# Designing a minibinder against a DUF1493 family protein

The target is a DUF1493 family protein from Luteolibacter, possibly a single domain of it.

Target sequence: MKLSEVTRFVAGEIGCDPSKLTPATRLLEDLGIDGDDAAELMESFAFRFAVDLTGYDHRRHFGPEAGWSPVVIHPSAPLIPITIIRLAEAAETGHWVT

Starting binder: SPERVQRIREIRREVRGSGLGMLFRDASPEIRERAMEIYAEFVARFKEAKANPDAISDEEFRREMEEYVDELKRLAREQ

Computed backbone of the complex, before any changes:
């Protein structure tokens, strides 16, 4: 499991001490990472950890990007959180599991 | 200009595609380090373009992004 490496990656992206993050920490809901920042983080994560993001659906996790529409569109279901442990699992296998 | 920023995002996504880092999954530590440096420059240029979106045309920005991706592909072939 690449948990400590992924924890340090996320901490570096947001400029915090890695000790403040746990495996259960959620990118959007706990850290406020959204919109462009979330898209950039996921792409950098995938590059650094050699993860194939085929099947990754950004909108299921972070909703539409800012500036997509002047009207906020509520999803029909709650957003699915992405946790640090979820990223570490993807890093271990090399592919995203929905 | 939100419209310009959104166009810059679209161009980067189109050029990057998916799975770019997979080219280096089995690469030596030295090659991975060089790949990470190139990717860091790719990201930094994208952020500069977002911060000043009227300073570059769509065509010029696409060409710059494509050059970074081509450089990564050339590096991957060296291993």
């Amino acid at each position: 499991m690449k948990l400590s490496e992924v924890t340090r990656f996320v901490a570096g992206e947001i400029g915090c001490d890695p000790s403040k993050l746990t495996p259960a920490t959620r990118l959007l809901e706990d850290l406020g990472i959204d919109g462009d920042d979330a898209a950039e983080l996921m792409e950098s994560f995938a590059f650094r950890f050699a993860v194939d993001l085929t099947g990754y659906d950004h909108r299921r996790h972070f909703g539409p990007e800012a500036g997509w529409s002047p009207v906020v569109i509520h999803p029909s279901a709650p957003l699915i959180p992405i946790t640090i442990i979820r990223l570490a699992e993807a890093a271990e296998t090399g592919h995203w599991v929905t | 200009s939100p419209e310009r920023v959104q166009r810059i995002r679209e161009i980067r996504r189109e050029v990057r595609g998916s799975g770019l880092g997979m080219l280096f999954r089995d690469a030596s530590p030295e090659i991975r380090e060089r790949a990470m440096e190139i990717y860091a420059e790719f990201v930094a240029r994208f952020k500069e373009a977002k911060a000043n979106p009227d300073a570059i045309s769509d065509e010029e920005f696409r060409r710059e992004m494509e050059e970074y991706v081509d450089e990564l592909k050339r590096l991957a072939r060296e291993q």

Every structure and outcome here is a computer prediction, and none comes from an experiment.

## Helix 3 and the neighboring helix 2

Step 1 puts alanine in place of the binder's Gly17, a loop residue with no lasting target contact, and tyrosine in place of both Phe46 and Lys47 in helix 3. Phe46 rests against target Glu40, which Lys47 only grazes. The variant ranks about level with the starting design, which remains the parent sequence. Tyr46 hydrogen-bonds to target Asp36 and Tyr47 to target Glu40, while Ala17 brushes target Phe47. Exposed acids already bond well with water, so the new bonds may bring little net gain.

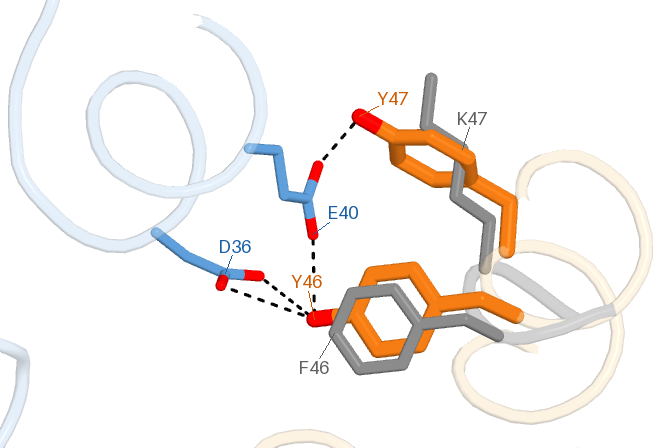
Tyrosines in place of Phe46 and Lys47 near target Asp36 and Glu40, with old side chains gray, new ones orange and target residues blue. In every panel, a dashed line is a polar contact in that particular model; the description keeps to bonds found in a majority of the models.

Step 2 tries isoleucine in place of Ala35 and leucine in place of Tyr39, both in helix 3. Ala35 just reaches target Phe47, while Tyr39 lies against that ring and target Ser44. This pair ranks far lower, and no reliable binding arrangement emerges. Losing a broad aromatic face could be responsible, as could crowding at position 35.

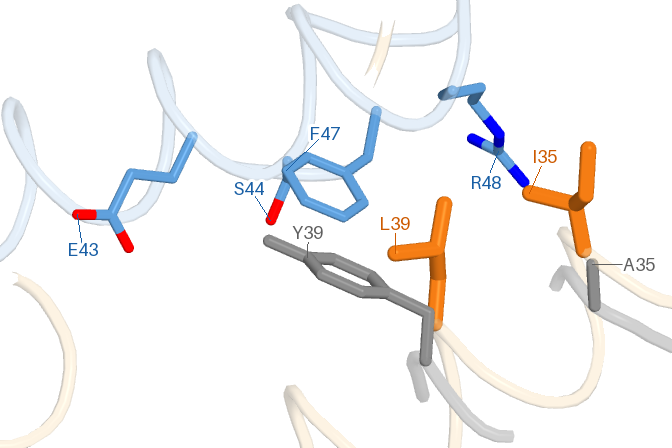
Leucine in place of Tyr39 and isoleucine in place of Ala35, with target Glu43, Ser44, Phe47 and Arg48.

Step 3 introduces phenylalanine in place of Leu20, arginine in place of Phe24 and glutamine in place of Lys50. The first two positions, in helix 2, contact target Phe47; Lys50, in helix 3, forms salt bridges with target Asp36 and Glu40. The variant underperforms badly in silico, and its placement is uncertain. It plausibly disturbs both hydrophobic packing and charge pairing.

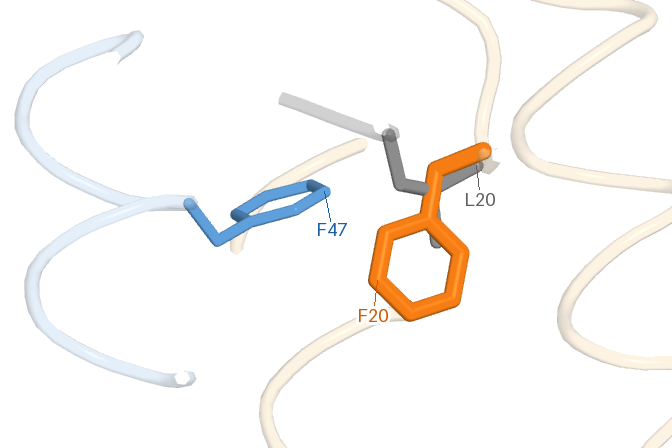
Phenylalanine in place of Leu20, overlaid on the parent's pose beside target Phe47.

## Helix 1, the following loop and target residues 43 to 53

Step 4 uses glutamine in place of Arg16 and leucine in place of both Met22 and Met36. Arg16, in helix 1, pairs with target Glu43. Met22, in helix 2, covers target Ala50, Val51 and Asp52, and Met36, in helix 3, meets target Phe47 and Arg48. The result ranks higher and becomes the parent sequence.

Both leucines keep the methionines' contacts, perhaps with less flexibility to lose on binding. Gln16 hardly reaches target Glu43, but binder Arg13 now pairs with it. Binder Arg9 gains a salt bridge to target Glu40, Arg25 bonds to the backbone of target Ala50, and Lys50 loses target Asp36. No single mutation can take the credit.

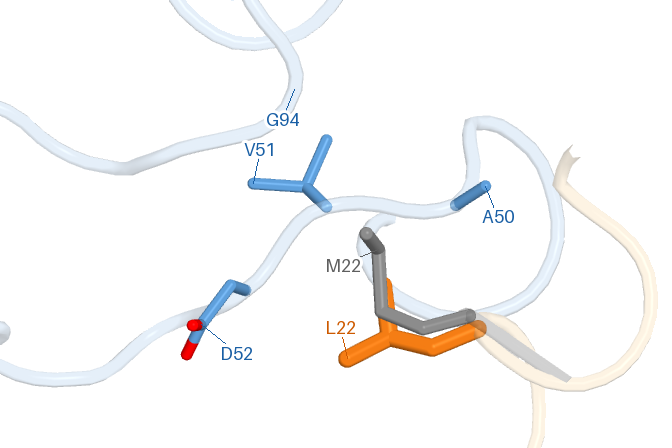
Leucine in place of Met22, with target Ala50, Val51, Asp52 and Gly94.

Step 5 brings glutamine in place of Arg12, which forms a salt bridge from helix 1 to target Glu43, and proline in place of Ser18, a loop residue without a steady partner. Together they are expected to enhance affinity, and both are carried forward in the new parent sequence.

Gln12 holds target Glu43 through a hydrogen bond. Pro18 nestles against target Leu53, and their backbones form a hydrogen bond. Proline has no amide hydrogen, so its carbonyl must be the acceptor, and its ring may hold the loop in a suitable shape. The gain comes despite some lost contacts, including binder Arg9 with target Glu40 and binder Leu22 with target Val51.

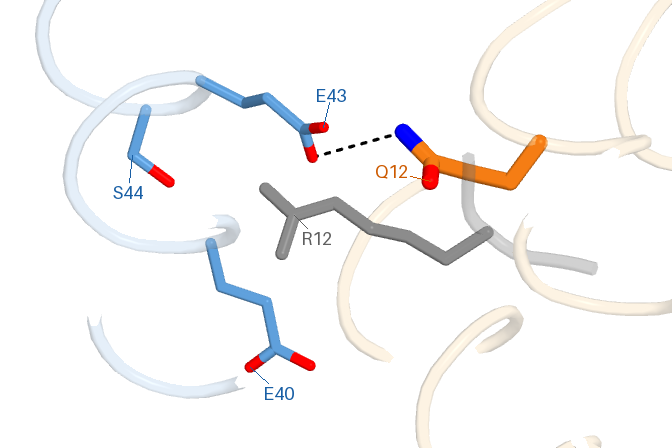
Glutamine in place of Arg12, with target Glu40, Glu43 and Ser44.

## Around target Phe47

Step 6 tests leucine in place of Ala35, at the edge of target Phe47, and tryptophan in place of Tyr39, which contacts target Ser44 and Phe47. The design ranks far worse and cannot be placed reliably. Both side chains grow, so crowding is possible. Since step 2 also enlarged Ala35, that position could explain both results.

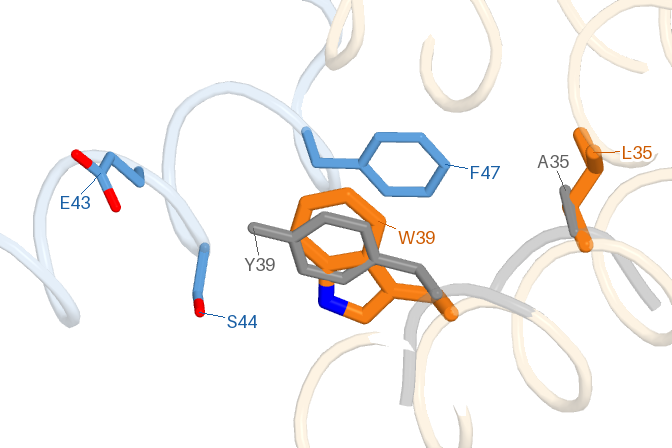
Tryptophan in place of Tyr39 and leucine in place of Ala35, overlaid on the parent's pose with target Glu43, Ser44 and Phe47.

Step 7 combines lysine in place of Leu20, histidine in place of Phe24 and methionine in place of Phe46. The first two originals flank target Phe47, and the third leans on target Glu40. The set is expected to hurt greatly, and the prediction settles on no clear complex. Polar groups probably make a poor lining for the target's ring, because burying them strips away their water.

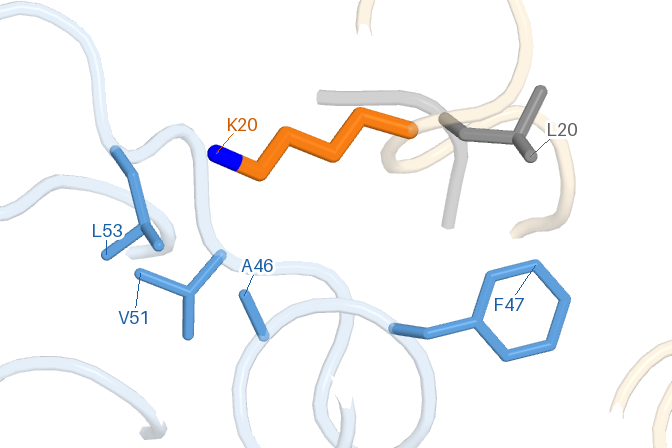
Lysine in place of Leu20, overlaid on the parent's pose with target Ala46, Phe47, Val51 and Leu53.

## The rim of the interface

Step 8 has leucine in place of Gln16, glycine in place of Pro18 and glutamate in place of Leu22. Gln16 skims target Glu43, Pro18 holds target Leu53, and Leu22 covers target Ala50 and Asp52. The variant ranks far below the parent sequence. Neither Leu16 nor Gly18 keeps a steady contact, and Glu22 only brushes target Ala50. Glycine probably loosens the loop, while target Asp52 may repel the new acid.

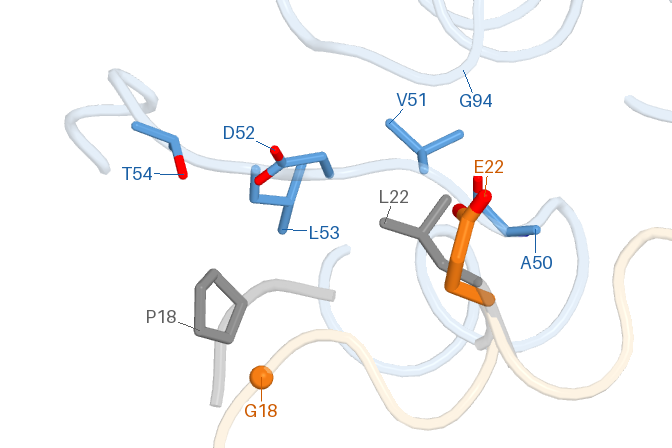
Glutamate in place of Leu22 and glycine in place of Pro18, with target Ala50 through Thr54 and Gly94.

Step 9 places threonine in place of Gln12, which hydrogen-bonds to target Glu43, and arginine in place of Lys50, which pairs with target Glu40. The ranking is essentially unchanged, so the parent sequence stays. The shorter Thr12 loses its contact, whereas Arg50 spans target Asp36 and Glu40. Binder Arg32 also loses its bond to the backbone of target Arg48. The gains and losses may cancel.

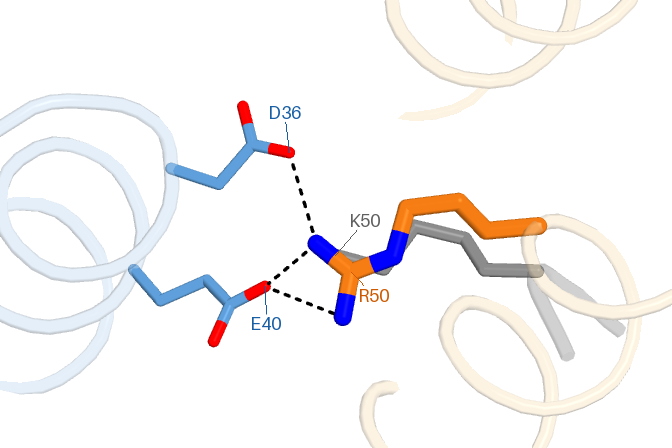
Arginine in place of Lys50, with target Asp36 and Glu40.

Step 10 tries histidine in place of Arg9, the helix 1 partner of target Asp36, and glutamine in place of Arg25, a loop residue bonded to the backbone of target Ala50. These mutations are expected to reduce affinity. His9 lies against target Glu65 instead, and Gln25 scarcely reaches target Ala50. The binder's N-terminal end picks up contacts with target Ala66 and Gly67, but these apparently cannot replace the arginines' reach and charge.

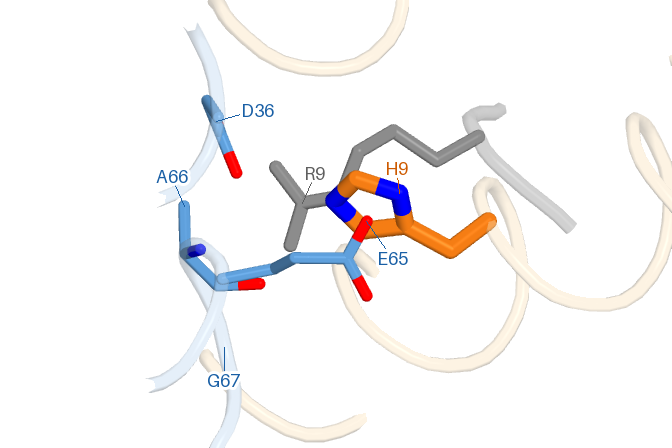
Histidine in place of Arg9, with target Asp36, Glu65, Ala66 and Gly67.

Step 11 pairs tyrosine in place of Pro18, which grips target Leu53, with isoleucine in place of Leu20, beside target Phe47. It underperforms the parent sequence in silico. Both new side chains touch the same partners, but the backbone hydrogen bond to target Leu53 disappears, and fresh contacts elsewhere do not compensate. This fits a role for proline in shaping the loop, though isoleucine's different branching may also matter.

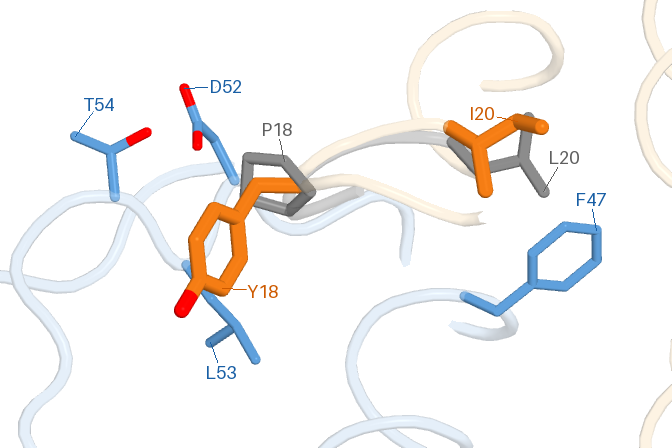
Tyrosine in place of Pro18 and isoleucine in place of Leu20, with target Phe47, Asp52, Leu53 and Thr54.

Step 12 puts glutamine in place of Leu36, against target Phe47 and Arg48, and arginine in place of Phe46, against target Glu40. It ranks on a par with the parent sequence and is not carried forward. Gln36 keeps leucine's contacts, suggesting a position exposed enough to accept a polar tip. Arg46 forms salt bridges with target Glu40 and Glu43, but binder Gln12 loses its bond to the latter, perhaps offsetting the gain.

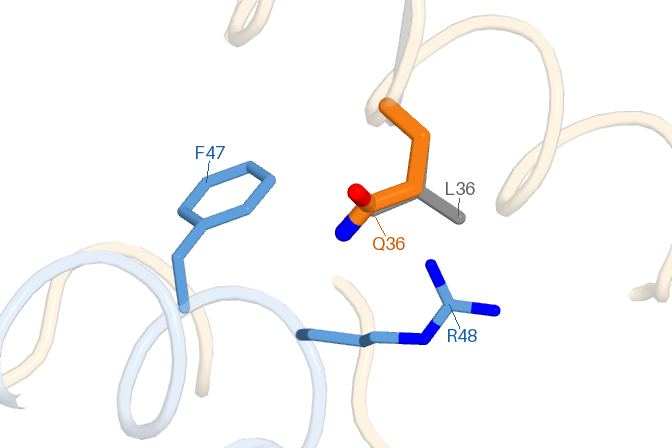
Glutamine in place of Leu36, with target Phe47 and Arg48.

## Target Phe47 and the adjoining acidic patch

Step 13 introduces aspartate in place of Leu20 and isoleucine in place of Phe24, both next to target Phe47, plus tyrosine in place of Lys50, the partner of target Glu40. The ranking falls steeply, and the binder's position is unresolved. A charge in the hydrophobic cluster is a likely cost, alongside the lost ring and salt bridge.

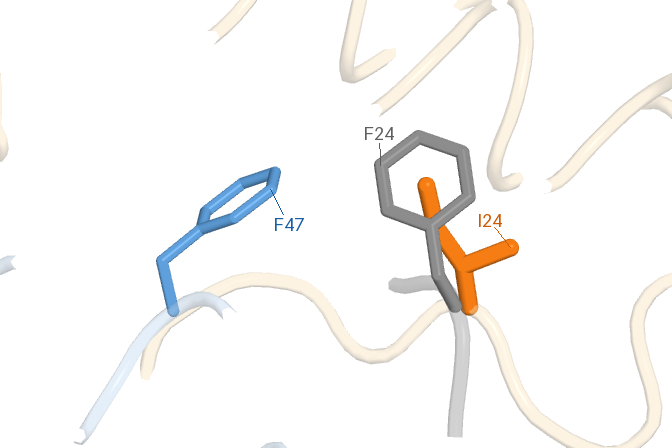
Isoleucine in place of Phe24, overlaid on the parent's pose beside target Phe47.

Step 14 uses alanine in place of Arg9, tyrosine in place of Arg13 and alanine in place of Tyr39. The helix 1 arginines pair with target Asp36 and Glu43, respectively, and Tyr39 meets target Ser44 and Phe47. This variant ranks much worse, with no dependable complex. Removing positive charge and a central ring together probably leaves too little to anchor the binder.

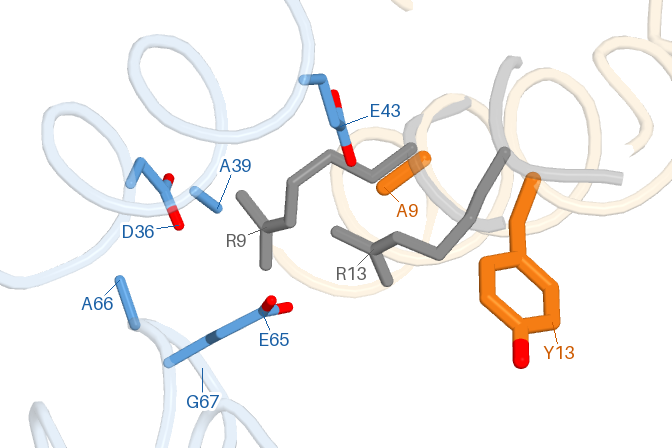
Tyrosine in place of Arg13 and alanine in place of Arg9, overlaid on the parent's pose with target residues including Asp36, Glu43 and Glu65.

Step 15 combines valine in place of Arg9, leucine in place of Arg25 and phenylalanine in place of Leu36. The originals engage target Asp36, the backbone of target Ala50, and target Phe47 and Arg48, respectively. A large loss of affinity is predicted, and the docking is unreliable. Hydrophobic side chains cannot make the arginines' polar bonds, and a rigid ring may fit position 36 less easily than leucine or glutamine.

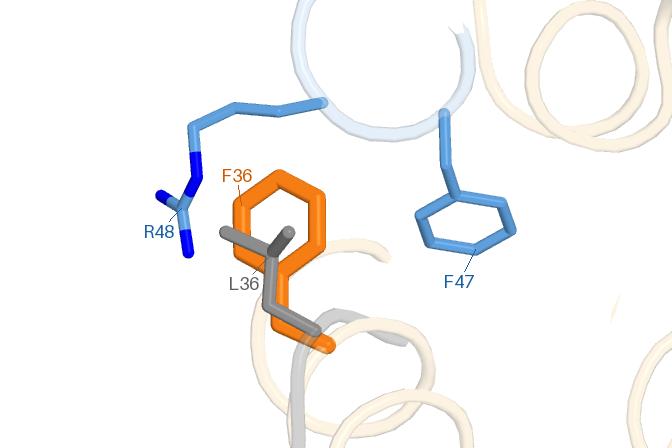
Phenylalanine in place of Leu36, with target Phe47 and Arg48.

Step 16 tests methionine in place of Leu20, tyrosine in place of Phe24 and glutamate in place of Ala35. All three originals border target Phe47, the alanine only lightly. The design ranks far lower and finds no convincing placement. The first two mutations are conservative, but an added hydroxyl and a larger, charged residue at position 35 could each upset a snug cluster.

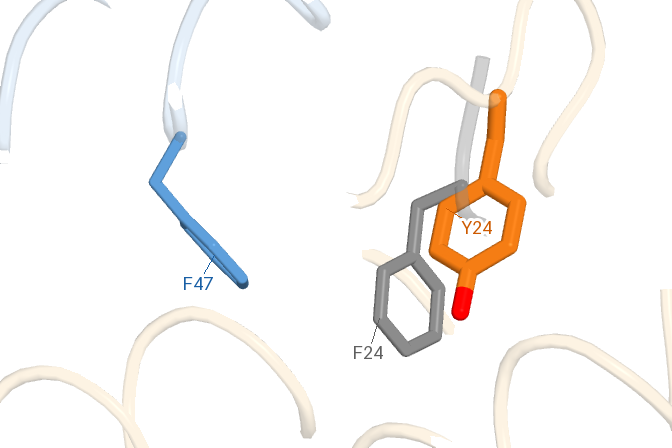
Tyrosine in place of Phe24, overlaid on the parent's pose beside target Phe47.

Step 17 alters helix 3 with valine in place of Arg32, phenylalanine in place of Tyr39 and proline in place of Lys50. Arg32 bonds to the backbone of target Arg48, Tyr39 contacts target Ser44 and Phe47, and Lys50 pairs with target Glu40. The trio underperforms severely in silico, leaving the interface undefined. Proline may distort the helix and valine cannot make arginine's bond, so this says little about the tyrosine's hydroxyl.

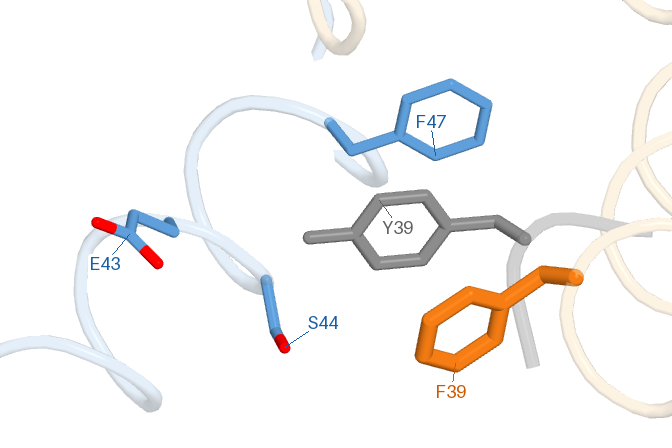
Phenylalanine in place of Tyr39, overlaid on the parent's pose with target Glu43, Ser44 and Phe47.

Step 18 has tyrosine in place of Leu22, isoleucine in place of Tyr39 and arginine in place of Lys47. Leu22 covers target Ala50 and Asp52, Tyr39 adjoins target Ser44 and Phe47, and Lys47 grazes target Glu40. These changes are expected to hurt substantially, and no trustworthy arrangement is found. Losing the ring at position 39 is a plausible cause, though extra bulk at position 22 may contribute.

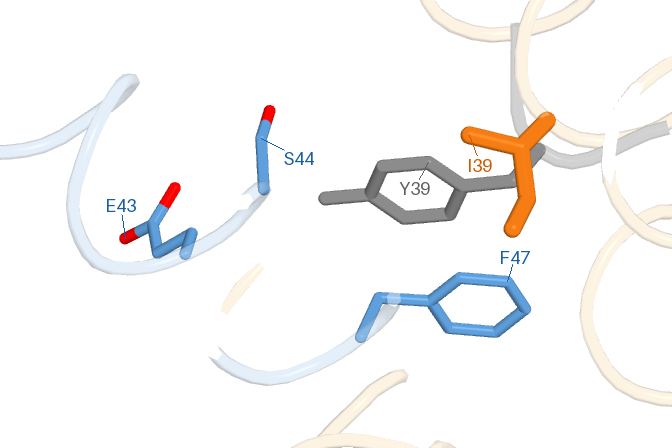
Isoleucine in place of Tyr39, overlaid on the parent's pose with target Glu43, Ser44 and Phe47.

## The whole interface

The best design is the one from step 5, carrying Gln12, Gln16, Pro18, Leu22 and Leu36. It ranks far higher than the starting binder, and its interface is predicted with confidence.

Final binder: SPERVQRIREIQREVQGPGLGLLFRDASPEIRERALEIYAEFVARFKEAKANPDAISDEEFRREMEEYVDELKRLAREQ

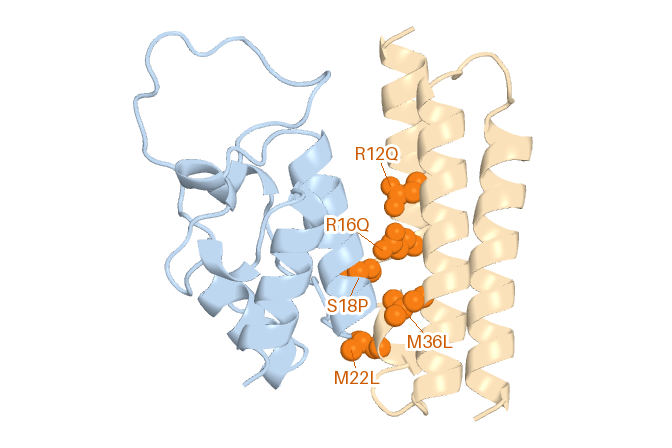
The final complex, with the target pale blue, the binder pale orange and side chains that differ from the start as orange spheres.

The predictions favor a close hydrophobic fit around target Phe47, supplied by binder Leu20, Phe24, Leu36, Tyr39 and Leu72, with a small Ala35 alongside. Every variant altering Phe24, Ala35 or Tyr39 ranks far lower, although each includes other mutations. Position 36 is more forgiving and accepts methionine, leucine or glutamine.

Along the target's loop, they favor binder Pro18 against target Leu53, Leu22 over target Ala50 and Asp52, and Arg25 reaching the backbone of target Ala50. Facing target Asp36, Glu40 and Glu43, they favor positive side chains at binder positions 9, 13 and 50. More charge is not automatically better: glutamine serves at positions 12 and 16, and the variants adding salt bridges at 46 or 50 rank no higher.

The changes to avoid, by these predictions, are charge or extra bulk in the tight cluster around target Phe47, an acid beside target Asp52, loss of the loop's proline, and removal of the arginines at binder positions 9 and 25.